The target, a RidA family protein from Micrococcaceae: MYETSLHPYSEIRIAEGGTAYVSGVLPYKEDGSIDRDFETAPQRILDVLGQRLEGQGMSLQDVIKTTVFVTDISWRDAMNEAYLATFTSPMPTRTIVEVRALPQNSPVEIEAIAWKKENS

The starting nanobody: QVQLQESGGGLVQAGGSLRLSCAAAGRTFGIFIMGWFRQAPGKEREFVGTMWLFPGRTYYADSVKGRFIISRDNAKNTVYLQMNSLKPEDTAVYYCAAIDEGYGGDDSYAYWGQGTQVTVSS

Backbone model:
């Protein structure tokens, strides 16, 4: 019998009460490669987050908090534009920070907390 | 760790059809995208199509759009590539691959199958 290796974390966990904790997502293109384009990656990563939530019956409108990691803080204005195109009031809370590196040499990563009332 | 195994390759005449299967075994939660790629002799490996496993969206390279269809059997951890109207240019080794965000170095795809040969005769 072959042993399988354990995955070291969950992509998403739903706590009792309906709070979802979403591990960081990257701006995957349709073919699975990383979108590194300043003009497209900010919207793409929000769309990827939405697809991750959709798998749990949630949507971007259920997001209450995001943390954004960038490798270049000058991306903040492009992230602002993507947020305004994606979210409506009440906006999720947000921290954005510059980091030295991200997995797969991605320019951006987002983790999130979402909440939706159970049995919705 | 996820093990991927392709099957269904073979020899087929131009205009014909084949269905490839990619069975995933082992720990499979966390798999988010399943992809199909192909590599002809002397060429770079190229994208064929992906399925984003929930809600089941599919995307295709222009060269196969309208001829190839990716589907999934929800209960079986199996993704299929239905290849229709095959052309000699479709001759290649076909690989399935999976994105598992906890694994994978510089490549998003952490797991690759061994490949299955598809040969389309004119």
């Amino acid at each position: 019998m072959y042993e399988t290796s354990l995955h070291p974390y969950s992509e998403i966990r739903i706590a009792e009460g309906g709070t979802a904790y979403v591990s960081g997502v990257l701006p995957y293109k349709e073919d699975g490669s990383i979108d590194r384009d300043f003009e497209t990656a900010p919207q793409r990563i929000l769309d990827v987050l939405g697809q991750r939530l959709e798998g749990q019956g949630m949507s971007l409108q259920d997001v209450i908090k995001t943390t954004v990691f960038v490798t270049d803080i000058s991306w903040r204005d492009a992230m602002n534009e993507a947020y305004l195109a994606t979210f409506t009031s009440p906006m999720p809370t947000r921290t954005i920070v510059e980091v030295r590196a991200l997995p797969q040499n991605s320019p951006v990563e987002i983790e999130a907390i979402a909440w939706k009332k159970e049995n919705s | 760790q996820v093990q991927l195994q392709e099957s269904g390759g073979g020899l087929v005449q131009a205009g014909g059809s084949l269905r490839l299967s990619c069975a995933a075994a082992g720990r499979t939660f966390g798999i988010f995208i399943m992809g199909w790629f192909r590599q002809a002799p002397g060429k770079e490996r190229e994208f064929v199509g992906t399925m984003w496993l929930f809600p089941g969206r599919t995307y295709y390279a222009d060269s196969v759009k309208g001829r190839f269809i990716i589907s999934r059997d929800n209960a079986k951890n199996t993704v299929y590539l239905q290849m229709n109207s095959l052309k000699p240019e479709d001759t290649a080794v076909y690989y399935c691959a999976a994105i598992d965000e906890g694994y994978g170095g510089d490549d998003s795809y952490a797991y690759w199958g061994q490949g299955t040969q598809v040969t389309v005769s004119s």

The site was mostly loops, comprising target residues S5 to Y9, E11, Y28 to I34, R36 and P103 to N105, with a helix supplying V48, Q51, R52, E54 and G55. Numbering runs sequentially along each chain and follows no antibody scheme. All structures and binding effects here were computed, and none were measured.

The first step, T50I, changed a CDR2 threonine that hydrogen-bonded to the backbone of target E30 and rested against target D31. Judged against the starting design, the swap conferred greatly diminished predicted binding. No reliable pose emerged. Isoleucine is branched like threonine but bulkier and without a hydroxyl, so it may have crowded the loop while leaving the backbone unpartnered.

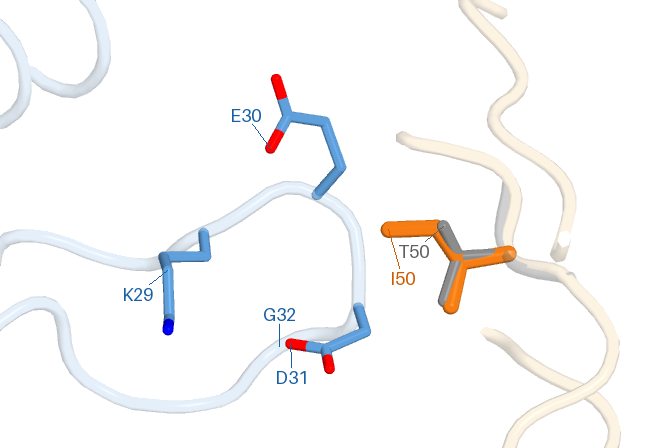
T50I laid onto the earlier pose near target K29 to G32, with the old side chain gray, the new one orange and target residues blue. Throughout, dashed lines are the polar contacts of just the one model drawn; the discussion ignores those that don't recur across predictions.

Next came P55L, at a CDR2 proline that lay against target E54. So, the variant versus the starting design: they were predicted to bind about the same. Leucine reached both Q51 and E54 on the target, and binder F54 met target R52, but binder E101 lost its hydrogen bond to target Y28. The gains and loss may have cancelled, and proline stayed.

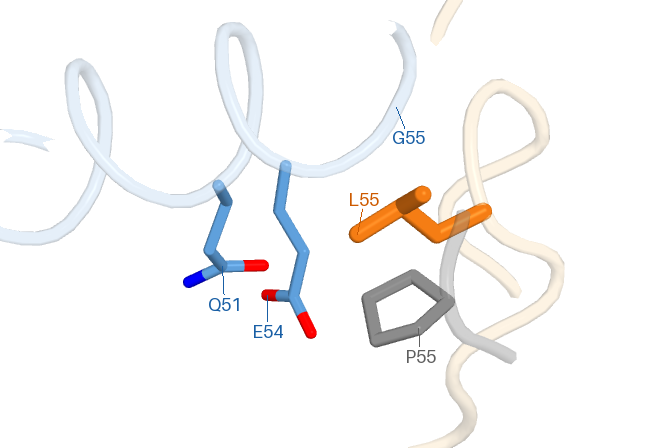
P55L beside target Q51, E54 and G55.

E101H replaced a CDR3 glutamate that formed a salt bridge with target R52 and both packed against and hydrogen-bonded to target Y28. Versus the starting design, the variant was probably an equally good binder in the model. Histidine only grazed target H7 and Y9, which suggested that the glutamate's contacts brought little net benefit. The swap was not kept.

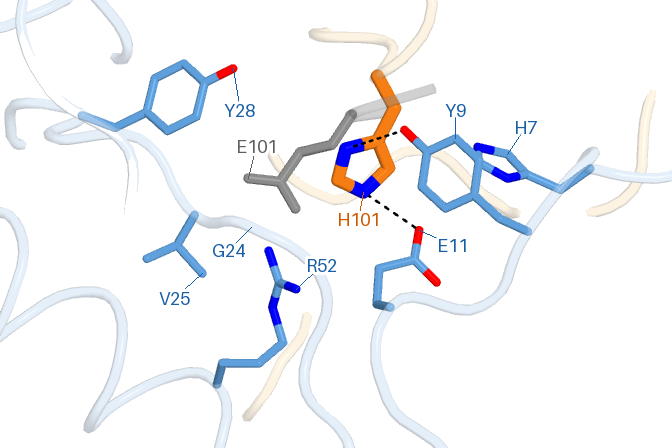
E101H among target residues including H7, Y9, Y28 and R52.

T50S returned to the threonine that engaged target D31 and the backbone of target E30. Its predicted binding outlook was likely neutral, and the starting design remained the current lead. Serine kept the hydrogen bond and gave up the packing on D31. Taken with the isoleucine result, this pointed to a small side chain bearing a hydroxyl as the requirement, with the methyl optional.

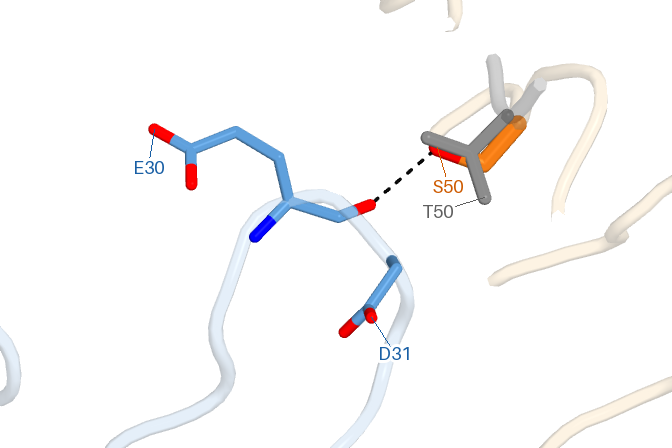
T50S next to target E30 and D31.

F32L altered a CDR1 phenylalanine that sat against target Y28. Under this swap, the modelled affinity moved upward, and the variant became the current lead. Leucine packed against target E11 and R52 instead. A smaller, more flexible hydrophobic group may have fitted between these long charged side chains better than a rigid ring.

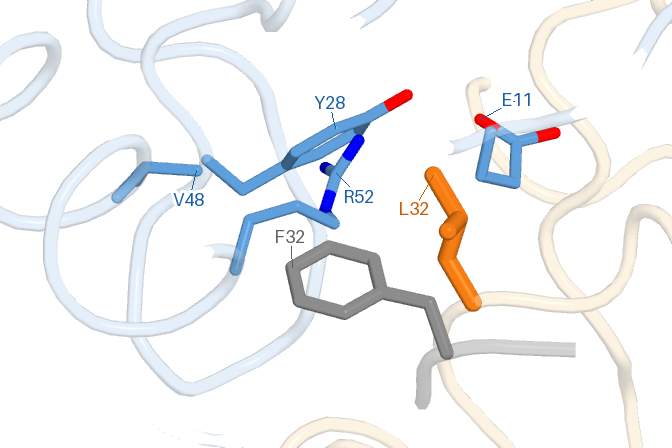
F32L with target E11, Y28, V48 and R52.

The following step was Y103M, at a CDR3 tyrosine that lay on target P8. Judged against the current lead, it conferred diminished computed binding. Methionine merely brushed target Q104, and the binder shifted. New contacts formed with target P8, Y9 and E11, but binder L32 and P55 lost their packing on the target helix. Aromatic rings stack well on proline, and a flexible chain was probably a poor substitute.

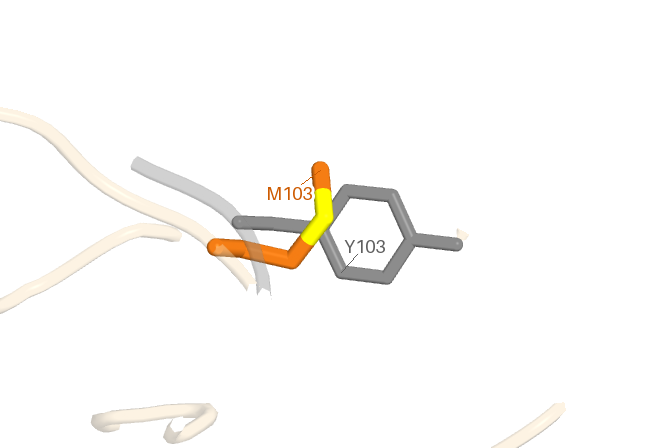
Y103M, with the old binder laid onto the new pose.

R57N shortened a CDR2 arginine that formed a salt bridge with target E54. Set beside the current lead, the variant was predicted to bind more weakly. Asparagine hydrogen-bonded to target Q51, but the pose moved, and despite some new packing, binder L32, W52 and P55 each lost a contact with the helix. Arginine's reach and charge seemed to hold this edge in place.

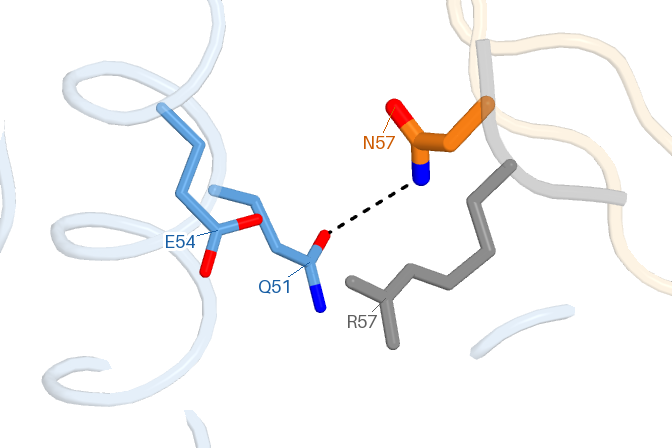
R57N facing target Q51 and E54.

D100E added one methylene to a CDR3 aspartate that hydrogen-bonded to target H7. Versus the current lead, the model made this probably the weaker binder. Glutamate lost that bond and scarcely reached target Q104. Binder Y103 gained a backbone hydrogen bond to Q104, but binder L32 traded target E11 and R52 for Y28, and binder E101 lost its bond to Y28. With the charge unchanged, length was the likely problem.

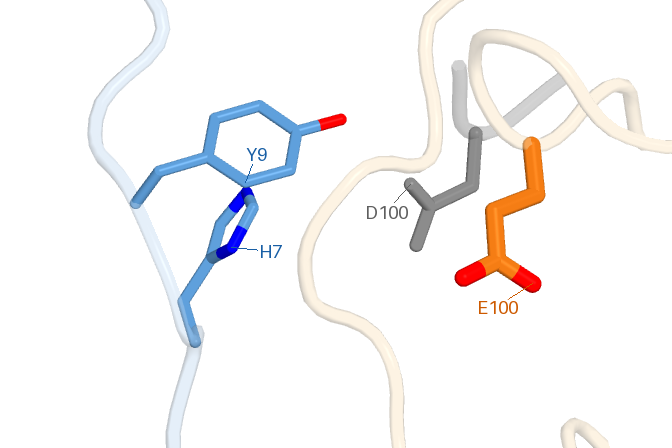
D100E near target H7 and Y9.

F29H changed a CDR1 phenylalanine that only skimmed target H7. The computed outlook for binding was likely negative relative to the current lead. Histidine lay loosely along target T4 to H7 without a firm interaction. Such faint contacts did not explain the decline.

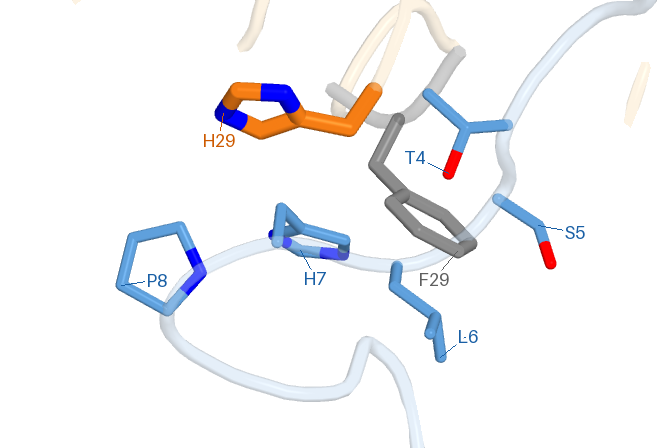
F29H along target T4 to P8, with the old binder laid onto the new pose.

In I33S, a CDR1 isoleucine that packed against target Y28 became serine. The predicted affinity fell far below that of the current lead, and the binder could not be placed with confidence. A small polar group probably left the tyrosine ring poorly covered, and it may also have removed support for the binder's own loops.

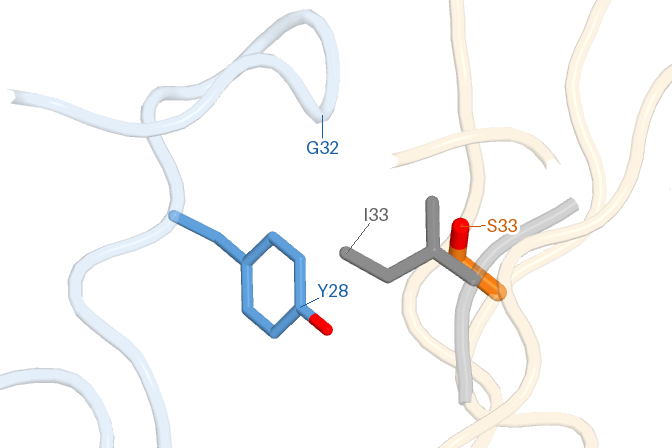
I33S laid onto the earlier pose beside target Y28 and G32.

G30L put a side chain on a CDR1 glycine that lightly touched target H7 and E11. Judged against the current lead, it conferred diminished predicted binding. Leucine found no lasting partner. Binder F29 picked up target L6, but binder L32 lost target R52, and binder W52 lost both target Q51 and its bond to the target E30 backbone. The loop may have depended on glycine's small size or backbone freedom.

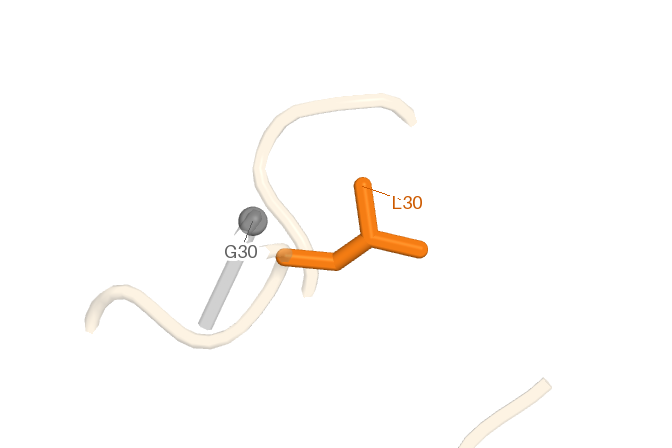
G30L, with the old binder laid onto the new pose.

P55S revisited the proline, which in the current lead packed against target Q51 and E54. Of the two designs, the variant was expected to bind more weakly. Serine made only glancing contact with target E11 as the binder shifted, bringing its I31 and F54 onto target H7. Binder L32 lost its packing and binder W52 its backbone bond. Since leucine had been tolerated, the loss of nonpolar surface was a likelier cause than the loss of proline's rigidity.

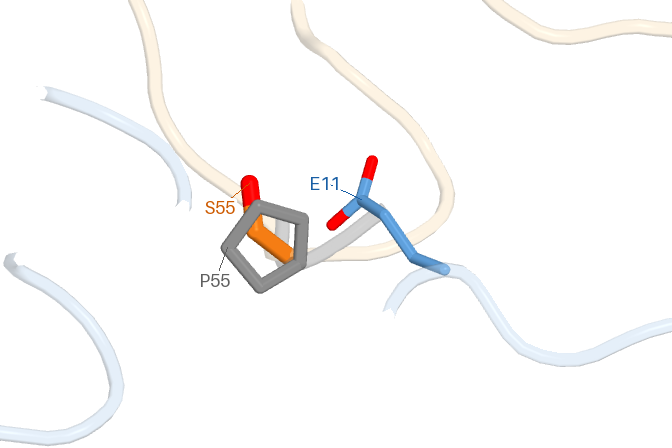
P55S and target E11, with the old binder laid onto the new pose.

P55D placed an acid at the same spot against target Q51 and E54. Versus the current lead, it was probably the weaker binder by prediction. Aspartate held no stable contact, and the binder moved toward target H7 and Y9, with the same losses at binder L32 and W52. Repulsion from target E54 may have contributed, but neutral serine had behaved similarly, so missing nonpolar contact was the simpler reading.

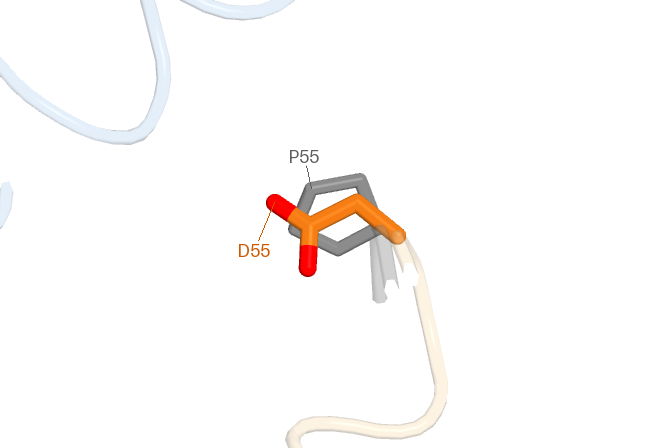
P55D, with the old binder laid onto the new pose.

G30K tried lysine at the glycine near target H7 and E11. Its modelled binding outlook against the current lead was likely negative. Lysine packed against H7 but formed no salt bridge with E11, and binder L32 exchanged E11 for target Y28. Both a charged and a hydrophobic side chain had now fared worse, consistent with a loop that needed glycine's compactness or flexibility.

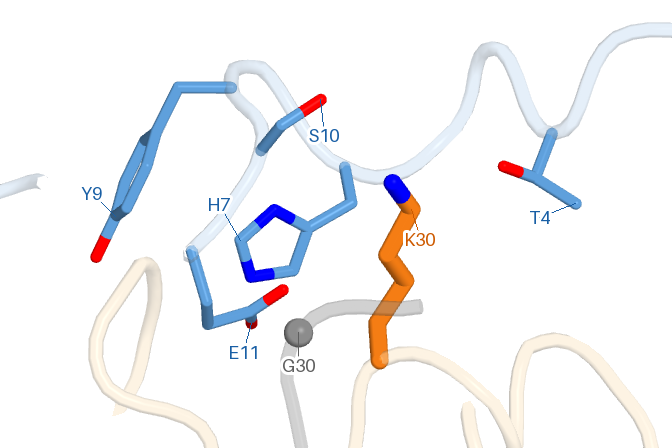
G30K near target T4, H7, Y9, S10 and E11.

D100H replaced the aspartate that bonded to target H7 with a ring. Under this swap, the computed affinity moved sharply downward from the current lead. Histidine made just a faint contact with target Q104. Binder E101 gained packing on target Y9 but lost its bond to target Y28, while binder W52 lost its backbone bond and binder L32 left target R52. Glutamate had kept the charge and suffered less, suggesting that both short reach and acidity mattered.

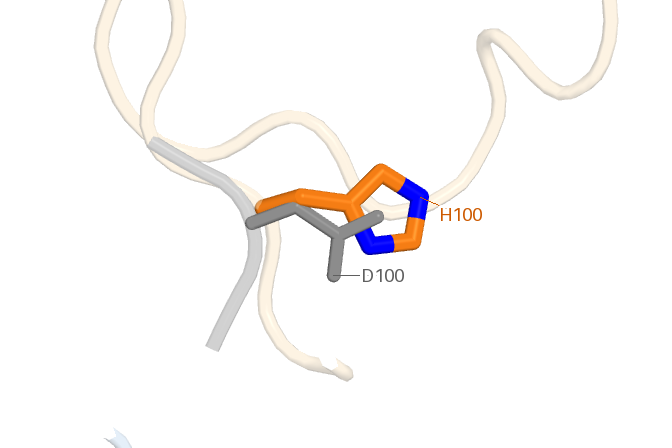
D100H, with the old binder laid onto the new pose.

S108A removed the hydroxyl from a CDR3 serine that hydrogen-bonded to the backbone of target G32 and, through both side chain and backbone, to target Q104. Judged against the current lead, it conferred much diminished predicted binding. Alanine sat loosely by target G32, S33 and Q104, with none of those bonds. The pose shifted, adding packing on target P8 and G55 but costing contacts at binder L32 and W52. The hydroxyl appeared to anchor CDR3 between two target loops.

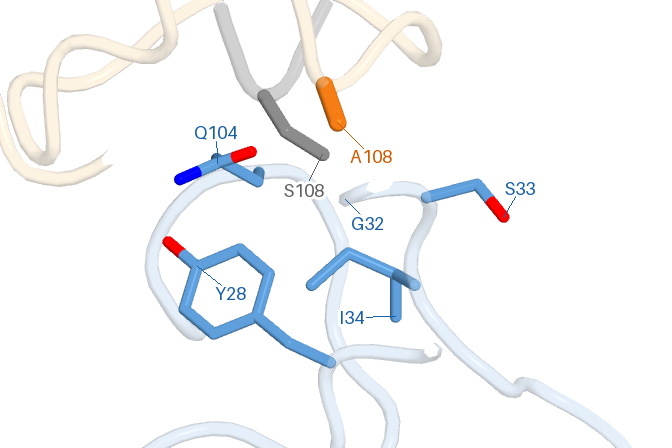
S108A among target Y28, G32, S33, I34 and Q104.

F29S again changed the phenylalanine that skimmed target H7. So, the variant versus the current lead: it was predicted to bind tighter, and it took over as lead. Serine touched H7 just as lightly, so direct contacts did not account for the gain. Because histidine had done worse, shedding a bulky ring and letting CDR1 settle was more plausible than any benefit from polarity alone.

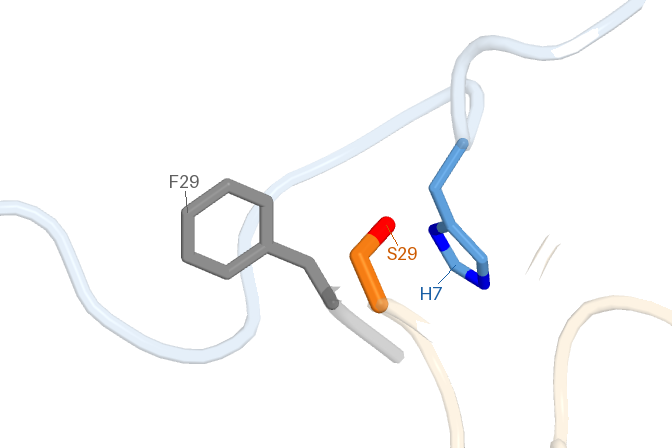
F29S beside target H7.

E101G removed a side chain that, in the current lead, packed against target L26 and Y28 and hydrogen-bonded to Y28, while lying near the acidic target residues E11 and E109. Versus that lead, the variant was probably the stronger binder in the model, and the swap was kept. Glycine only brushed target Y9, Y28, P103 and Q104. Relief of charge repulsion may have helped, though histidine had also removed the acid, in the starting design, without a gain. The extra room or flexibility of glycine therefore probably counted too.

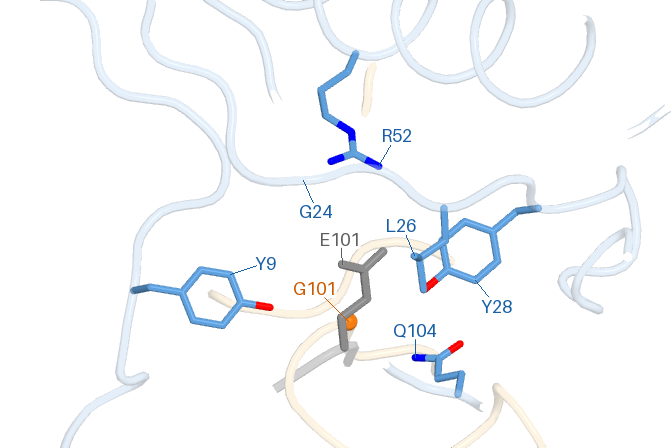
E101G with target Y9, G24, L26, Y28, R52 and Q104.

The best design overall carried F32L, F29S and E101G. It had a confidently modelled interface and was predicted to bind far better than the start.

Its sequence: QVQLQESGGGLVQAGGSLRLSCAAAGRTSGILIMGWFRQAPGKEREFVGTMWLFPGRTYYADSVKGRFIISRDNAKNTVYLQMNSLKPEDTAVYYCAAIDGGYGGDDSYAYWGQGTQVTVSS

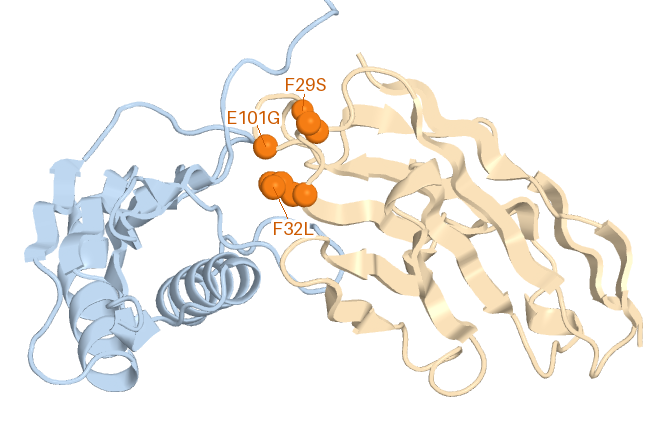
The whole final complex, with the target pale blue, the binder pale orange and side chains that differ from the start as orange spheres.

For this target, the predictions favored small, precisely placed polar groups on the binder: threonine or serine at 50 for the target E30 backbone, serine at 108 for the target G32 backbone, and aspartate at 100 for target H7. They also favored nonpolar packing, with binder I33 on target Y28, L32 between target E11 and Y28, and the Y103 ring on target P8. Along the target helix, they preferred proline or leucine at binder position 55 and arginine at 57 to pair with target E54. Binder W52 spanned the target's Y28 to E30 loop and the helix, while binder F47, Y59, I99 and Y109 lined that loop through G32 and binder R27 held target L6 and H7. These were never varied, so their importance rests on contacts alone.

Elsewhere on the binder, the predictions favored keeping things small, with serine at 29 and glycine at 30 and 101. They argued against losing the hydroxyl at 50 or 108, enlarging 30 or 100, and putting small polar residues at 33 or 55. All three retained swaps made a side chain smaller, which suggests that this site rewards room for the loops to settle around their anchors more than it rewards added contacts.